The target is a cupin domain-containing protein from Campylobacterales: MNIFENLNIPKVGENFEALYEKDGILIERIISSDTPDIKEYSQPYDEWLVLLKGEATLEINHEMILLEVGDTKLIKKDTPHKVISTKKGTIWLCIHLKNR

The starting binder is a nanobody, numbered sequentially along its chain: QVQLVESGGGLVQAGGSLRLSCTASGRTSYIVVGAWFRQAPGKEREFLATVNLRLEKTYYMDSVKGRFTISRDKGKNTVYLQMDSLKPEDTAVYYCTALLPRDYGNEYWGQGTQVTVSS

Predicted structure:
């Protein structure tokens, strides 16, 4: 599989595709529209991400962060966050560290 | 190395309007995002609205959508917040922010401007 191929860009929000899930680790490809679902998340596990294509703005724990291609972020468990804006076709790689 | 200065705050009666300005100086050509927050006494800082200058898009929180409008003047390195139909609950210190790529410092804040809405 090539992470940059066979993209399914949603009209609104994000499209989530599991690439690997075993032993409490979930690895996803996330493809964003230009209209993210602005919803606050706070997960009971750590989440590590890298932005592979495009651009995103996040609000994490009441502060703003700009992510460009190659930028990474570790979102620790129980940390409130929202996706505020994304460039159409933004590709994220996200690793969920469940049961850790 | 960006400095932000808010202006335009003051006292206004409920139902009135104010226009806030956020003027940037320094390495302003690297600014990608402008945003407005507010903080009322005893409350957490609240995100209100943002403009992404690269994507030319605006986003608003539901609490202000339809009443507040964010805009920019490209030639003046200034982002505005037009506030209409003001309510006493809008009383707060209003802050602007600028986001730059990580190599230029991620996030810069102004010192704030007080908005007071009397009933």
């Amino acid at each position: 599989m090539n992470i940059f191929e066979n993209l399914n860009i949603p009209k609104v929000g994000e499209n989530f595709e599991a690439l690997y899930e075993k032993d409490g680790i979930l690895i996803e490809r996330i493809i964003s529209s230009d209209t993210p679902d602005i919803k606050e998340y706070s997960q009971p596990y750590d989440e590590w991400l890298v932005l592979l294509k495009g651009e995103a703005t996040l609000e994490i724990n009441h502060e703003m962060i700009l992510l460009e291609v190659g930028d990474t972020k570790l979102i620790k468990k129980d940390t409130p966050h929202k996706v505020i804006s994304t460039k159409k076709g933004t590709i994220w790689l996200c690793i969920h560290l469940k049961n850790r | 190395q960006v400095q932000l200065v808010e202006s335009g705050g003051g006292l206004v009666q409920a139902g009135g309007s104010l226009r806030l300005s956020c003027t940037a100086s320094g390495r302003t050509s690297y600014i990608v995002v402008g945003a407005w927050f507010r903080q009322a006494p005893g409350k957490e800082r609240e995100f209100l609205a943002t403009v992404n200058l690269r994507l030319e898009k605006t986003y608003y929180m539901d609490s202000v959508k339809g009443r507040f409008t964010i805009s920019r003047d490209k030639g003046k390195n200034t982002v505005y917040l037009q506030m209409d139909s003001l309510k006493p609950e809008d009383t707060a210190v209003y802050y602007c922010t600028a986001l730059l790529p990580r190599d230029y410092g991620n996030e810069y804040w102004g010192q704030g401007t007080q908005v007071t809405v009397s009933s």

All structures and binding effects described here are computed predictions rather than measurements.

What does E107→Q do in the binder's CDR3? Predicted affinity is essentially unchanged. E107 lies near the like-charged target E63 and hydrogen-bonds to the backbone of target M64. Glutamine removes the repulsion but only grazes M64, so gain and loss may cancel. The edit is not kept.

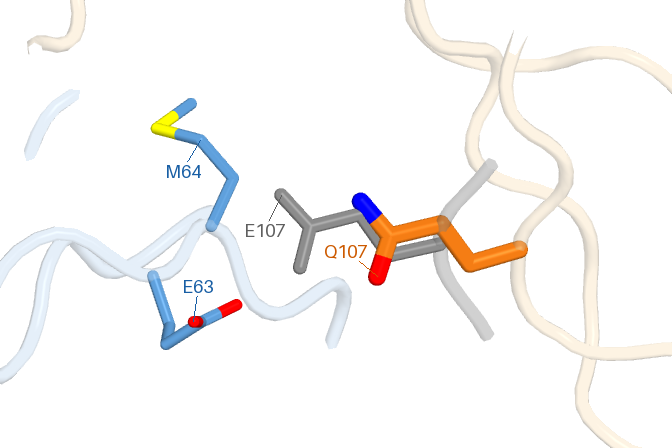
E107→Q beside target E63 and M64, with the old side chain gray, the new one orange and target residues blue. The close-ups each come from a single predicted structure, whose polar contacts are dashed; the text follows the consensus of the predictions, so the two can differ.

How does Y59→T in CDR2 fare? Predicted affinity increases. Tyrosine reaches the backbone of target D34 and rests against P36 and S85. Threonine instead nestles against target I84 and hydrogen-bonds to its backbone. Binder F47 gains contact with target E59, while binder K57 loses its salt bridge to target D34. A short side chain may let the surfaces fit more closely. This mutant becomes the parent sequence.

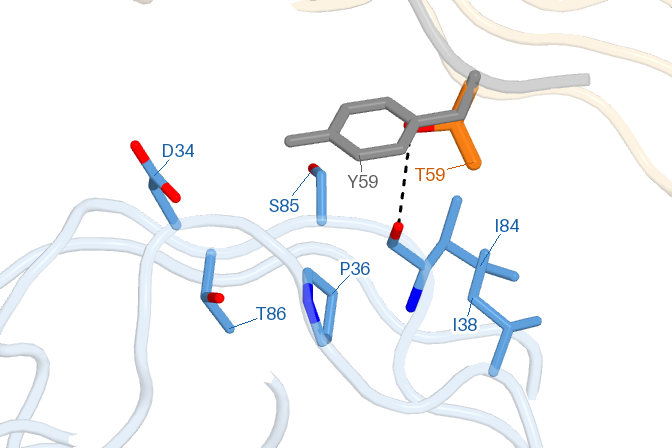
Y59→T with target D34, P36, I84 and S85.

What about T59→F at the same position? Predicted affinity decreases. Phenylalanine touches target I38 and I84, but the backbone hydrogen bond is gone, and binder M61 loses I38. A greasy ring seems a poor substitute for a compact, polar side chain. Threonine stays.

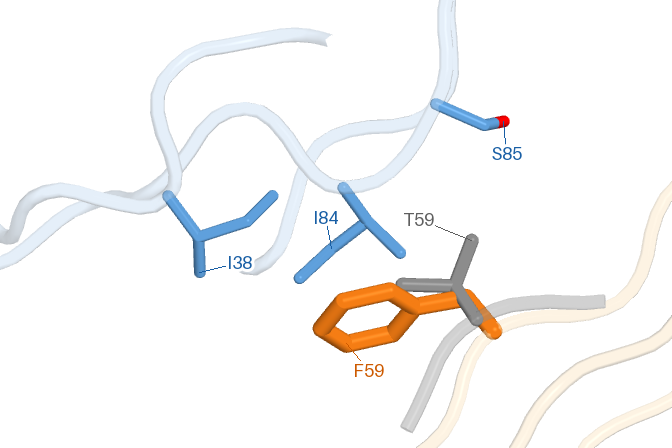
T59→F among target I38, I84 and S85.

What follows from T59→K/Y104→N, in CDR2 and CDR3? This mutant's predicted affinity decreases. Lysine retains the hydrogen bond to target I84 but not the snug side-chain contact, and binder F47 parts from target E59. Neither residue at binder position 104 engages the target consistently. That points toward the lysine, although the pair alone cannot settle it. Both edits are dropped.

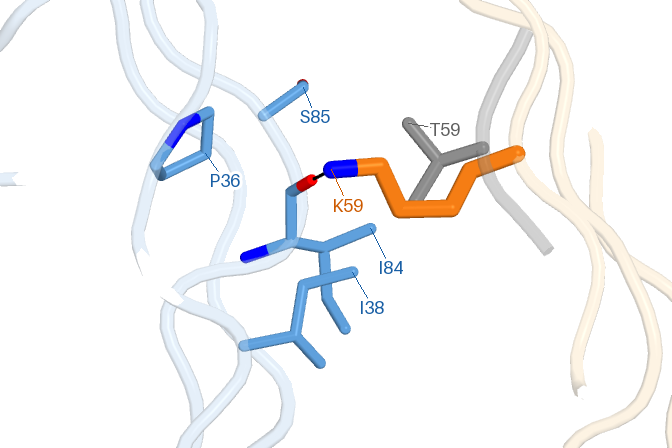
T59→K near target P36, I38, I84 and S85.

How does CDR2 respond to L55→H? Predicted affinity decreases, so leucine stays. It lies against target E55 and K87, whereas histidine hardly reaches either. Charged residues have hydrocarbon stems, which leucine probably covers better than a polar ring can.

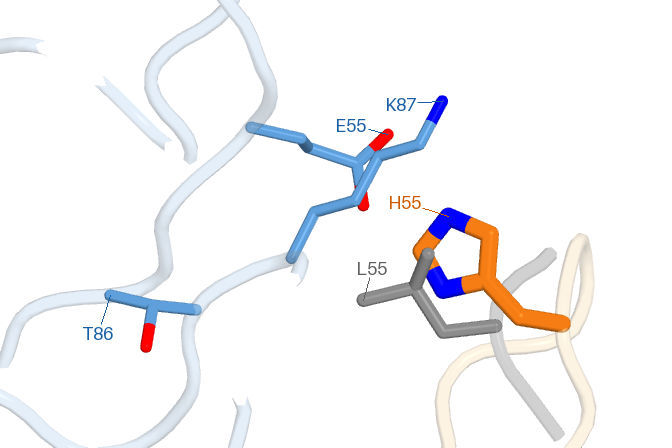
L55→H beside target E55, T86 and K87.

What happens with N52→L/L100→I, in CDR2 and CDR3? Predicted affinity decreases sharply, and the pair is discarded. In the parent sequence, N52 hydrogen-bonds to target E55, while L100 only brushes target L66. The mutant cannot be placed reliably, so its contacts are unknown. A leucine side chain cannot donate that hydrogen bond, a plausible cause, but neither edit is tested alone.

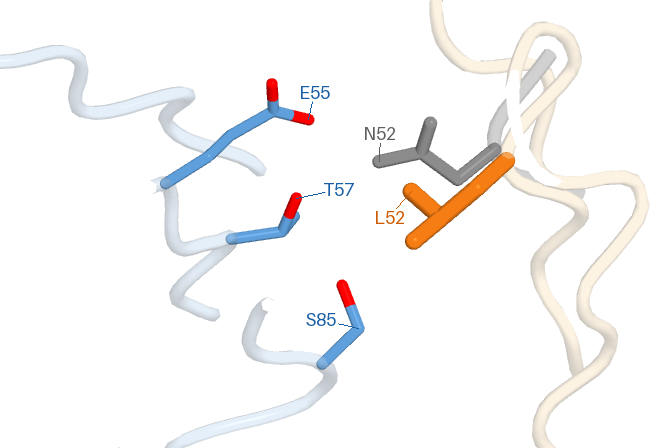
N52→L with target E55, T57 and S85.

What is the effect of R54→L in CDR2? There is a large decrease in predicted affinity. Arginine forms salt bridges with target E55 and E68. Leucine makes only glancing contact with E55, and neighboring binder L55 loses that glutamate too. This single edit suggests that the acidic patch needs a positive partner, and R54 is retained.

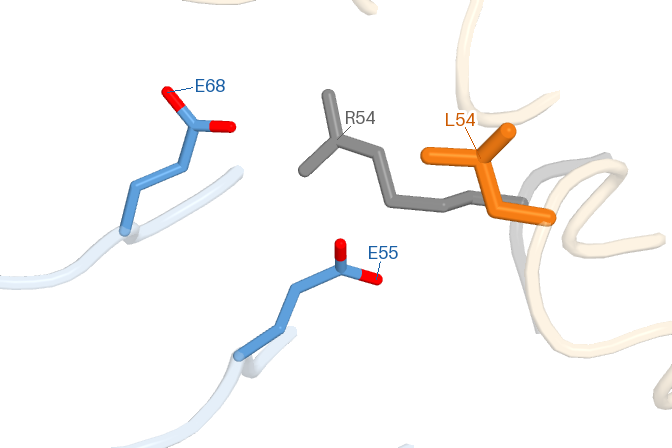
R54→L facing target E55 and E68.

What does Y104→N do by itself in CDR3? Predicted affinity stays about level, and the edit is left out. Neither side chain has a lasting contact with the target, although binder E44 fits less closely against target H62. This makes lysine the likelier cause of the earlier T59→K/Y104→N result.

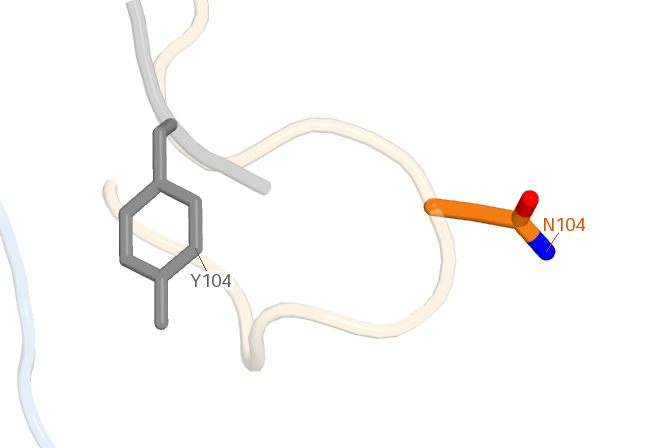
Y104→N, with the old binder overlaid on the new pose and no target residue near enough to draw.

How do R54→K/L99→I, in CDR2 and CDR3, compare with the parent sequence? Predicted affinity decreases. Lysine preserves the salt bridges to target E55 and E68, but binder L55 slips off E55. Isoleucine keeps leucine's contacts with target M64 and L66 while losing I65. Shape may matter even when charge and hydrophobicity are conserved. Either edit could be responsible, and neither is kept.

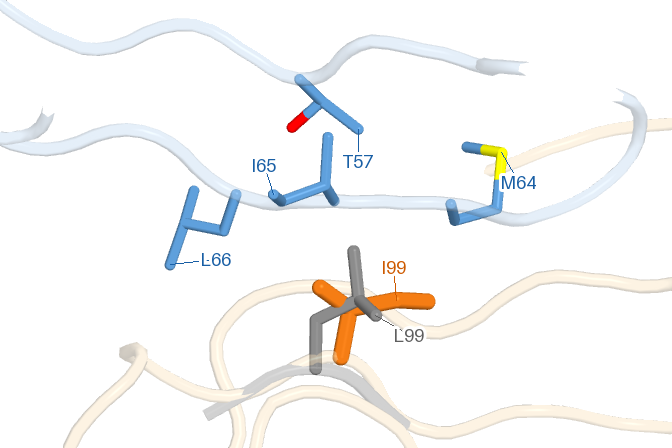
L99→I against target M64, I65 and L66.

What comes of V32→A/T50→P, in CDR1 and CDR2? Predicted affinity decreases steeply. V32 normally rests on target L66, and T50 just skims target I84. No trustworthy arrangement emerges for the mutant. Alanine might leave a gap, and proline might distort the binder's strand, but these possibilities cannot be separated. The parent sequence stands.

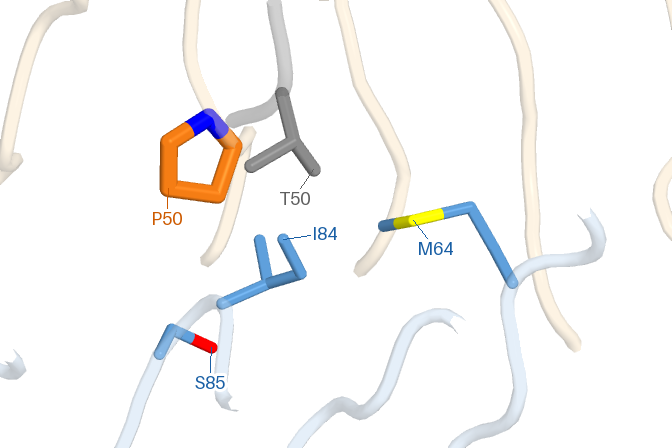
T50→P near target M64, I84 and S85.

What if CDR3 carries L99→H/G105→E? A large decrease in predicted affinity rules the pair out. Histidine touches target M64 and hydrogen-bonds to its backbone, but gives up leucine's contacts with I65 and L66. Glutamate loses glycine's faint contact with target E63 and I65. Binder F37 and L55 gain contacts, yet binder V32 leaves target L66 and binder N52 loses its bond to target E55. Poorer hydrophobic coverage and added charge on the loop beside acidic E63 could both contribute.

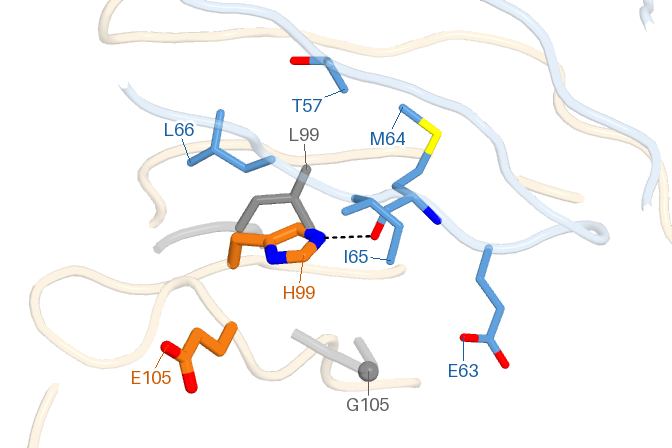
L99→H/G105→E along target E63, M64, I65 and L66.

How does T50→F/T59→W in CDR2 turn out? Predicted affinity decreases greatly, and both threonines remain. Phenylalanine reaches target I84 and S85, and tryptophan meets I38 and I84 without threonine's hydrogen bond. Meanwhile, binder E44 and R45 lose contacts with target H62, and binder F47 loses target E59. Together, the rings may prop the nanobody's framework away from the target.

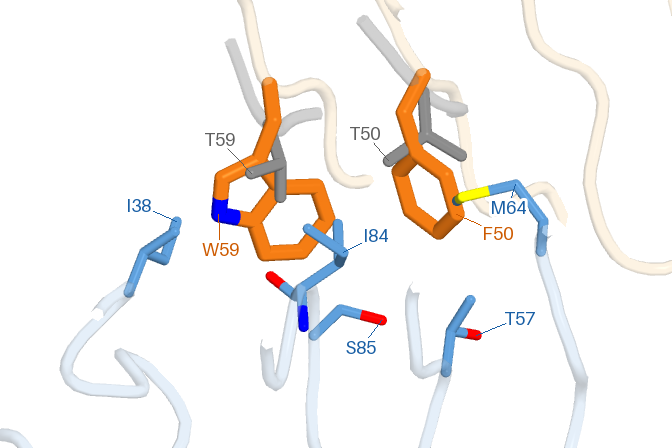
T50→F/T59→W around target I38, I84 and S85.

What do R102→L/E107→Q do in CDR3? Predicted affinity increases. In the parent sequence, R102 has only marginal contact with target D71, and E107 has no persistent partner. Leucine now lies against target I65 and D71, while glutamine touches M64 and hydrogen-bonds to its backbone. Binder T50 also reaches M64. The gain plausibly reflects better coverage of this hydrophobic stretch. E107→Q alone made little difference earlier, but R102→L is never isolated, so the credit belongs to the pair. Both enter the parent sequence.

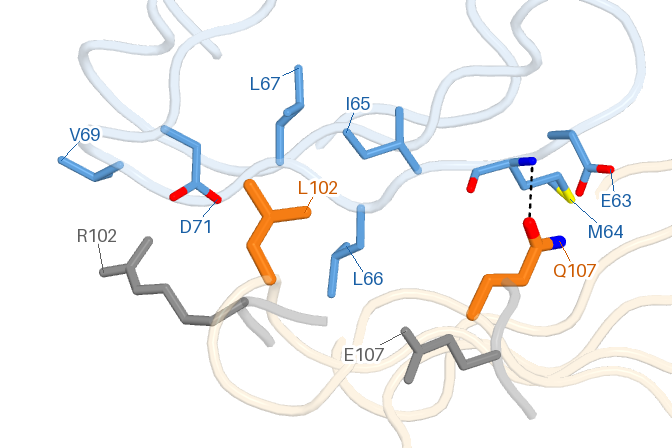
R102→L/E107→Q with target E63, M64, I65 and D71.

How does CDR2 take N52→H/R54→N? Predicted affinity decreases drastically, and the mutant is set aside. Its placement is too uncertain to read contacts from. The edits replace both the hydrogen-bond partner of target E55 and the arginine bridging E55 and E68. The result fits the earlier loss with R54→L, without revealing histidine's share.

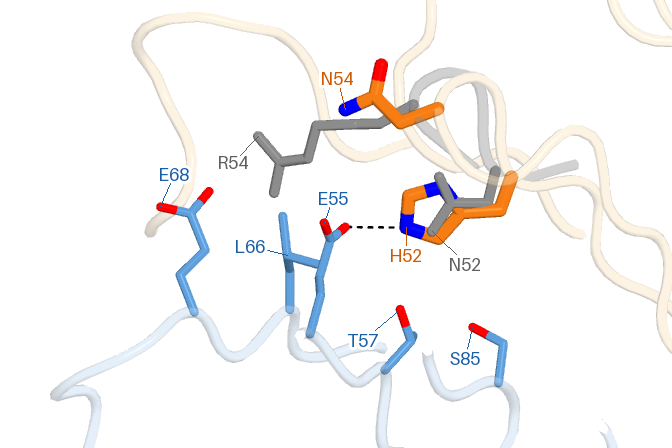
N52→H/R54→N near target E55 and E68.

What about T97→V at the base of CDR3? Predicted affinity holds roughly steady. Neither of these similarly shaped residues keeps contact with the target. Binder Q107 gains a hydrogen bond to target E63, while it and binder T50 lose close contact with target M64, perhaps an even trade. The edit is not carried forward.

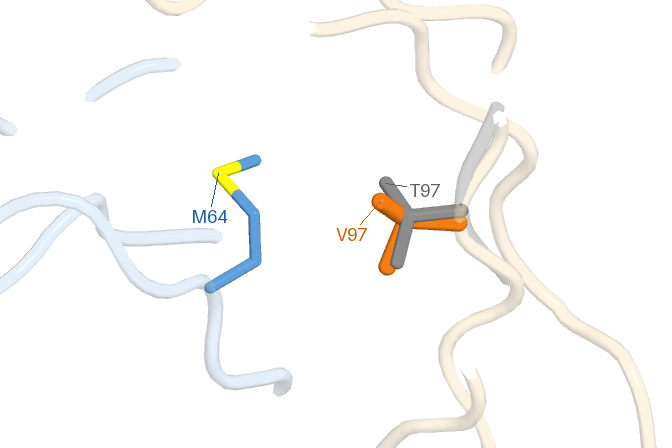
T97→V with target M64.

What results from T59→Y/L102→P, in CDR2 and CDR3? Predicted affinity decreases by a wide margin. Tyrosine trades target I84 for P36, I38, S85 and a hydrogen bond to the D34 backbone. Proline loses leucine's hold on target I65 and only brushes L66 and D71. New contacts elsewhere do not compensate. Tyrosine has already fared worse than threonine, and proline may add to the cost by constraining the loop. Neither is kept.

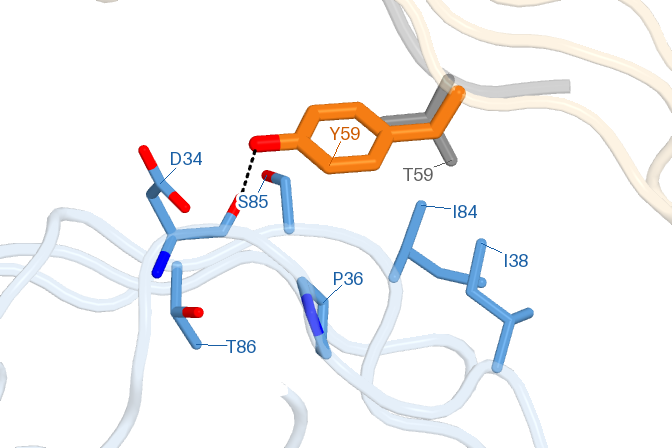
T59→Y beside target D34, P36, I38 and S85.

How does T50→I in CDR2 perform? Predicted affinity decreases. Threonine touches target M64, whereas isoleucine turns to target T57 and I84. Binder T59 loses I84, and the backbone of binder R45 loses its hydrogen bond to target H62. As with the earlier mutant containing F50, extra bulk seems to displace useful contacts. Threonine is retained.

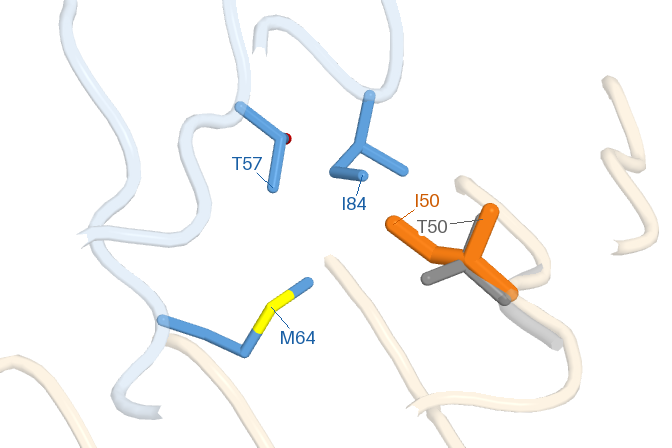
T50→I among target T57, M64 and I84.

What does N106→G do in CDR3? Predicted affinity increases, and this mutant becomes the parent sequence. Neither residue has a stable contact with the target, so the contacts do not explain the gain. Glycine may help the loop adopt a favorable bend, but that is conjecture.

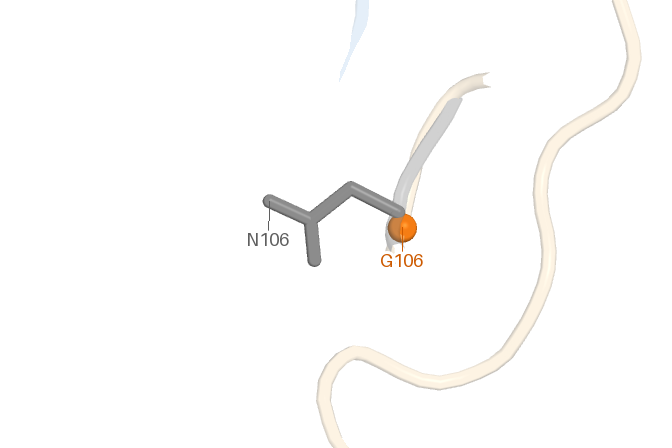
N106→G, with no target residue close enough to be shown.

The best design overall carries Y59→T/R102→L/N106→G/E107→Q, with a confidently modelled interface and a large increase in predicted affinity over the start: QVQLVESGGGLVQAGGSLRLSCTASGRTSYIVVGAWFRQAPGKEREFLATVNLRLEKTTYMDSVKGRFTISRDKGKNTVYLQMDSLKPEDTAVYYCTALLPLDYGGQYWGQGTQVTVSS

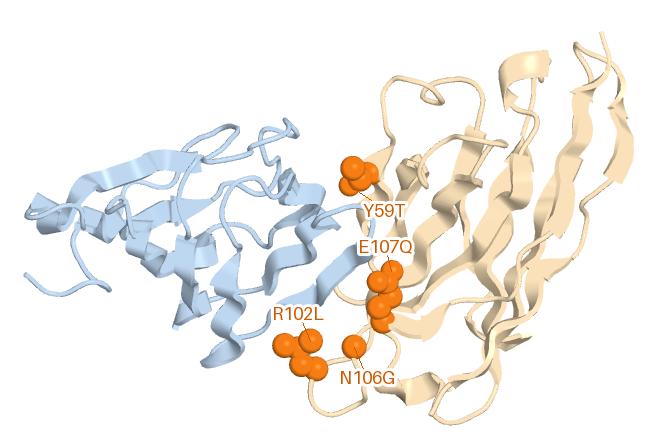
The final complex, with the target pale blue, the binder pale orange and side chains that differ from the start as orange spheres.

For this target, the predictions favor a binder that covers the hydrophobic stretch M64, I65 and L66 with well-fitting nonpolar side chains. Binder V32, F37, F47, L99 and L102 do this, with neutral Q107 hydrogen-bonding to the M64 backbone. At the acidic patch of target E55 and E68, they favor positive R54, the hydrogen-bond donor N52 and aliphatic L55 alongside. Near target M64 and I84, small threonines at binder positions 50 and 59 do best, apparently leaving room for framework E44 and R45 to meet target H62. In the final model, T59 touches I84 without its earlier hydrogen bond, so its compactness may matter most. Glycine is preferred at binder position 106, while the edits tried at 97 and 104 make little difference.

The predictions disfavor removing the charge at binder position 54, putting histidine at 55, and placing bulky or long side chains at 50 or 59. Replacing V32, N52 or L99, or introducing proline at 50 or 102, also warrants caution, although that evidence comes only from paired edits.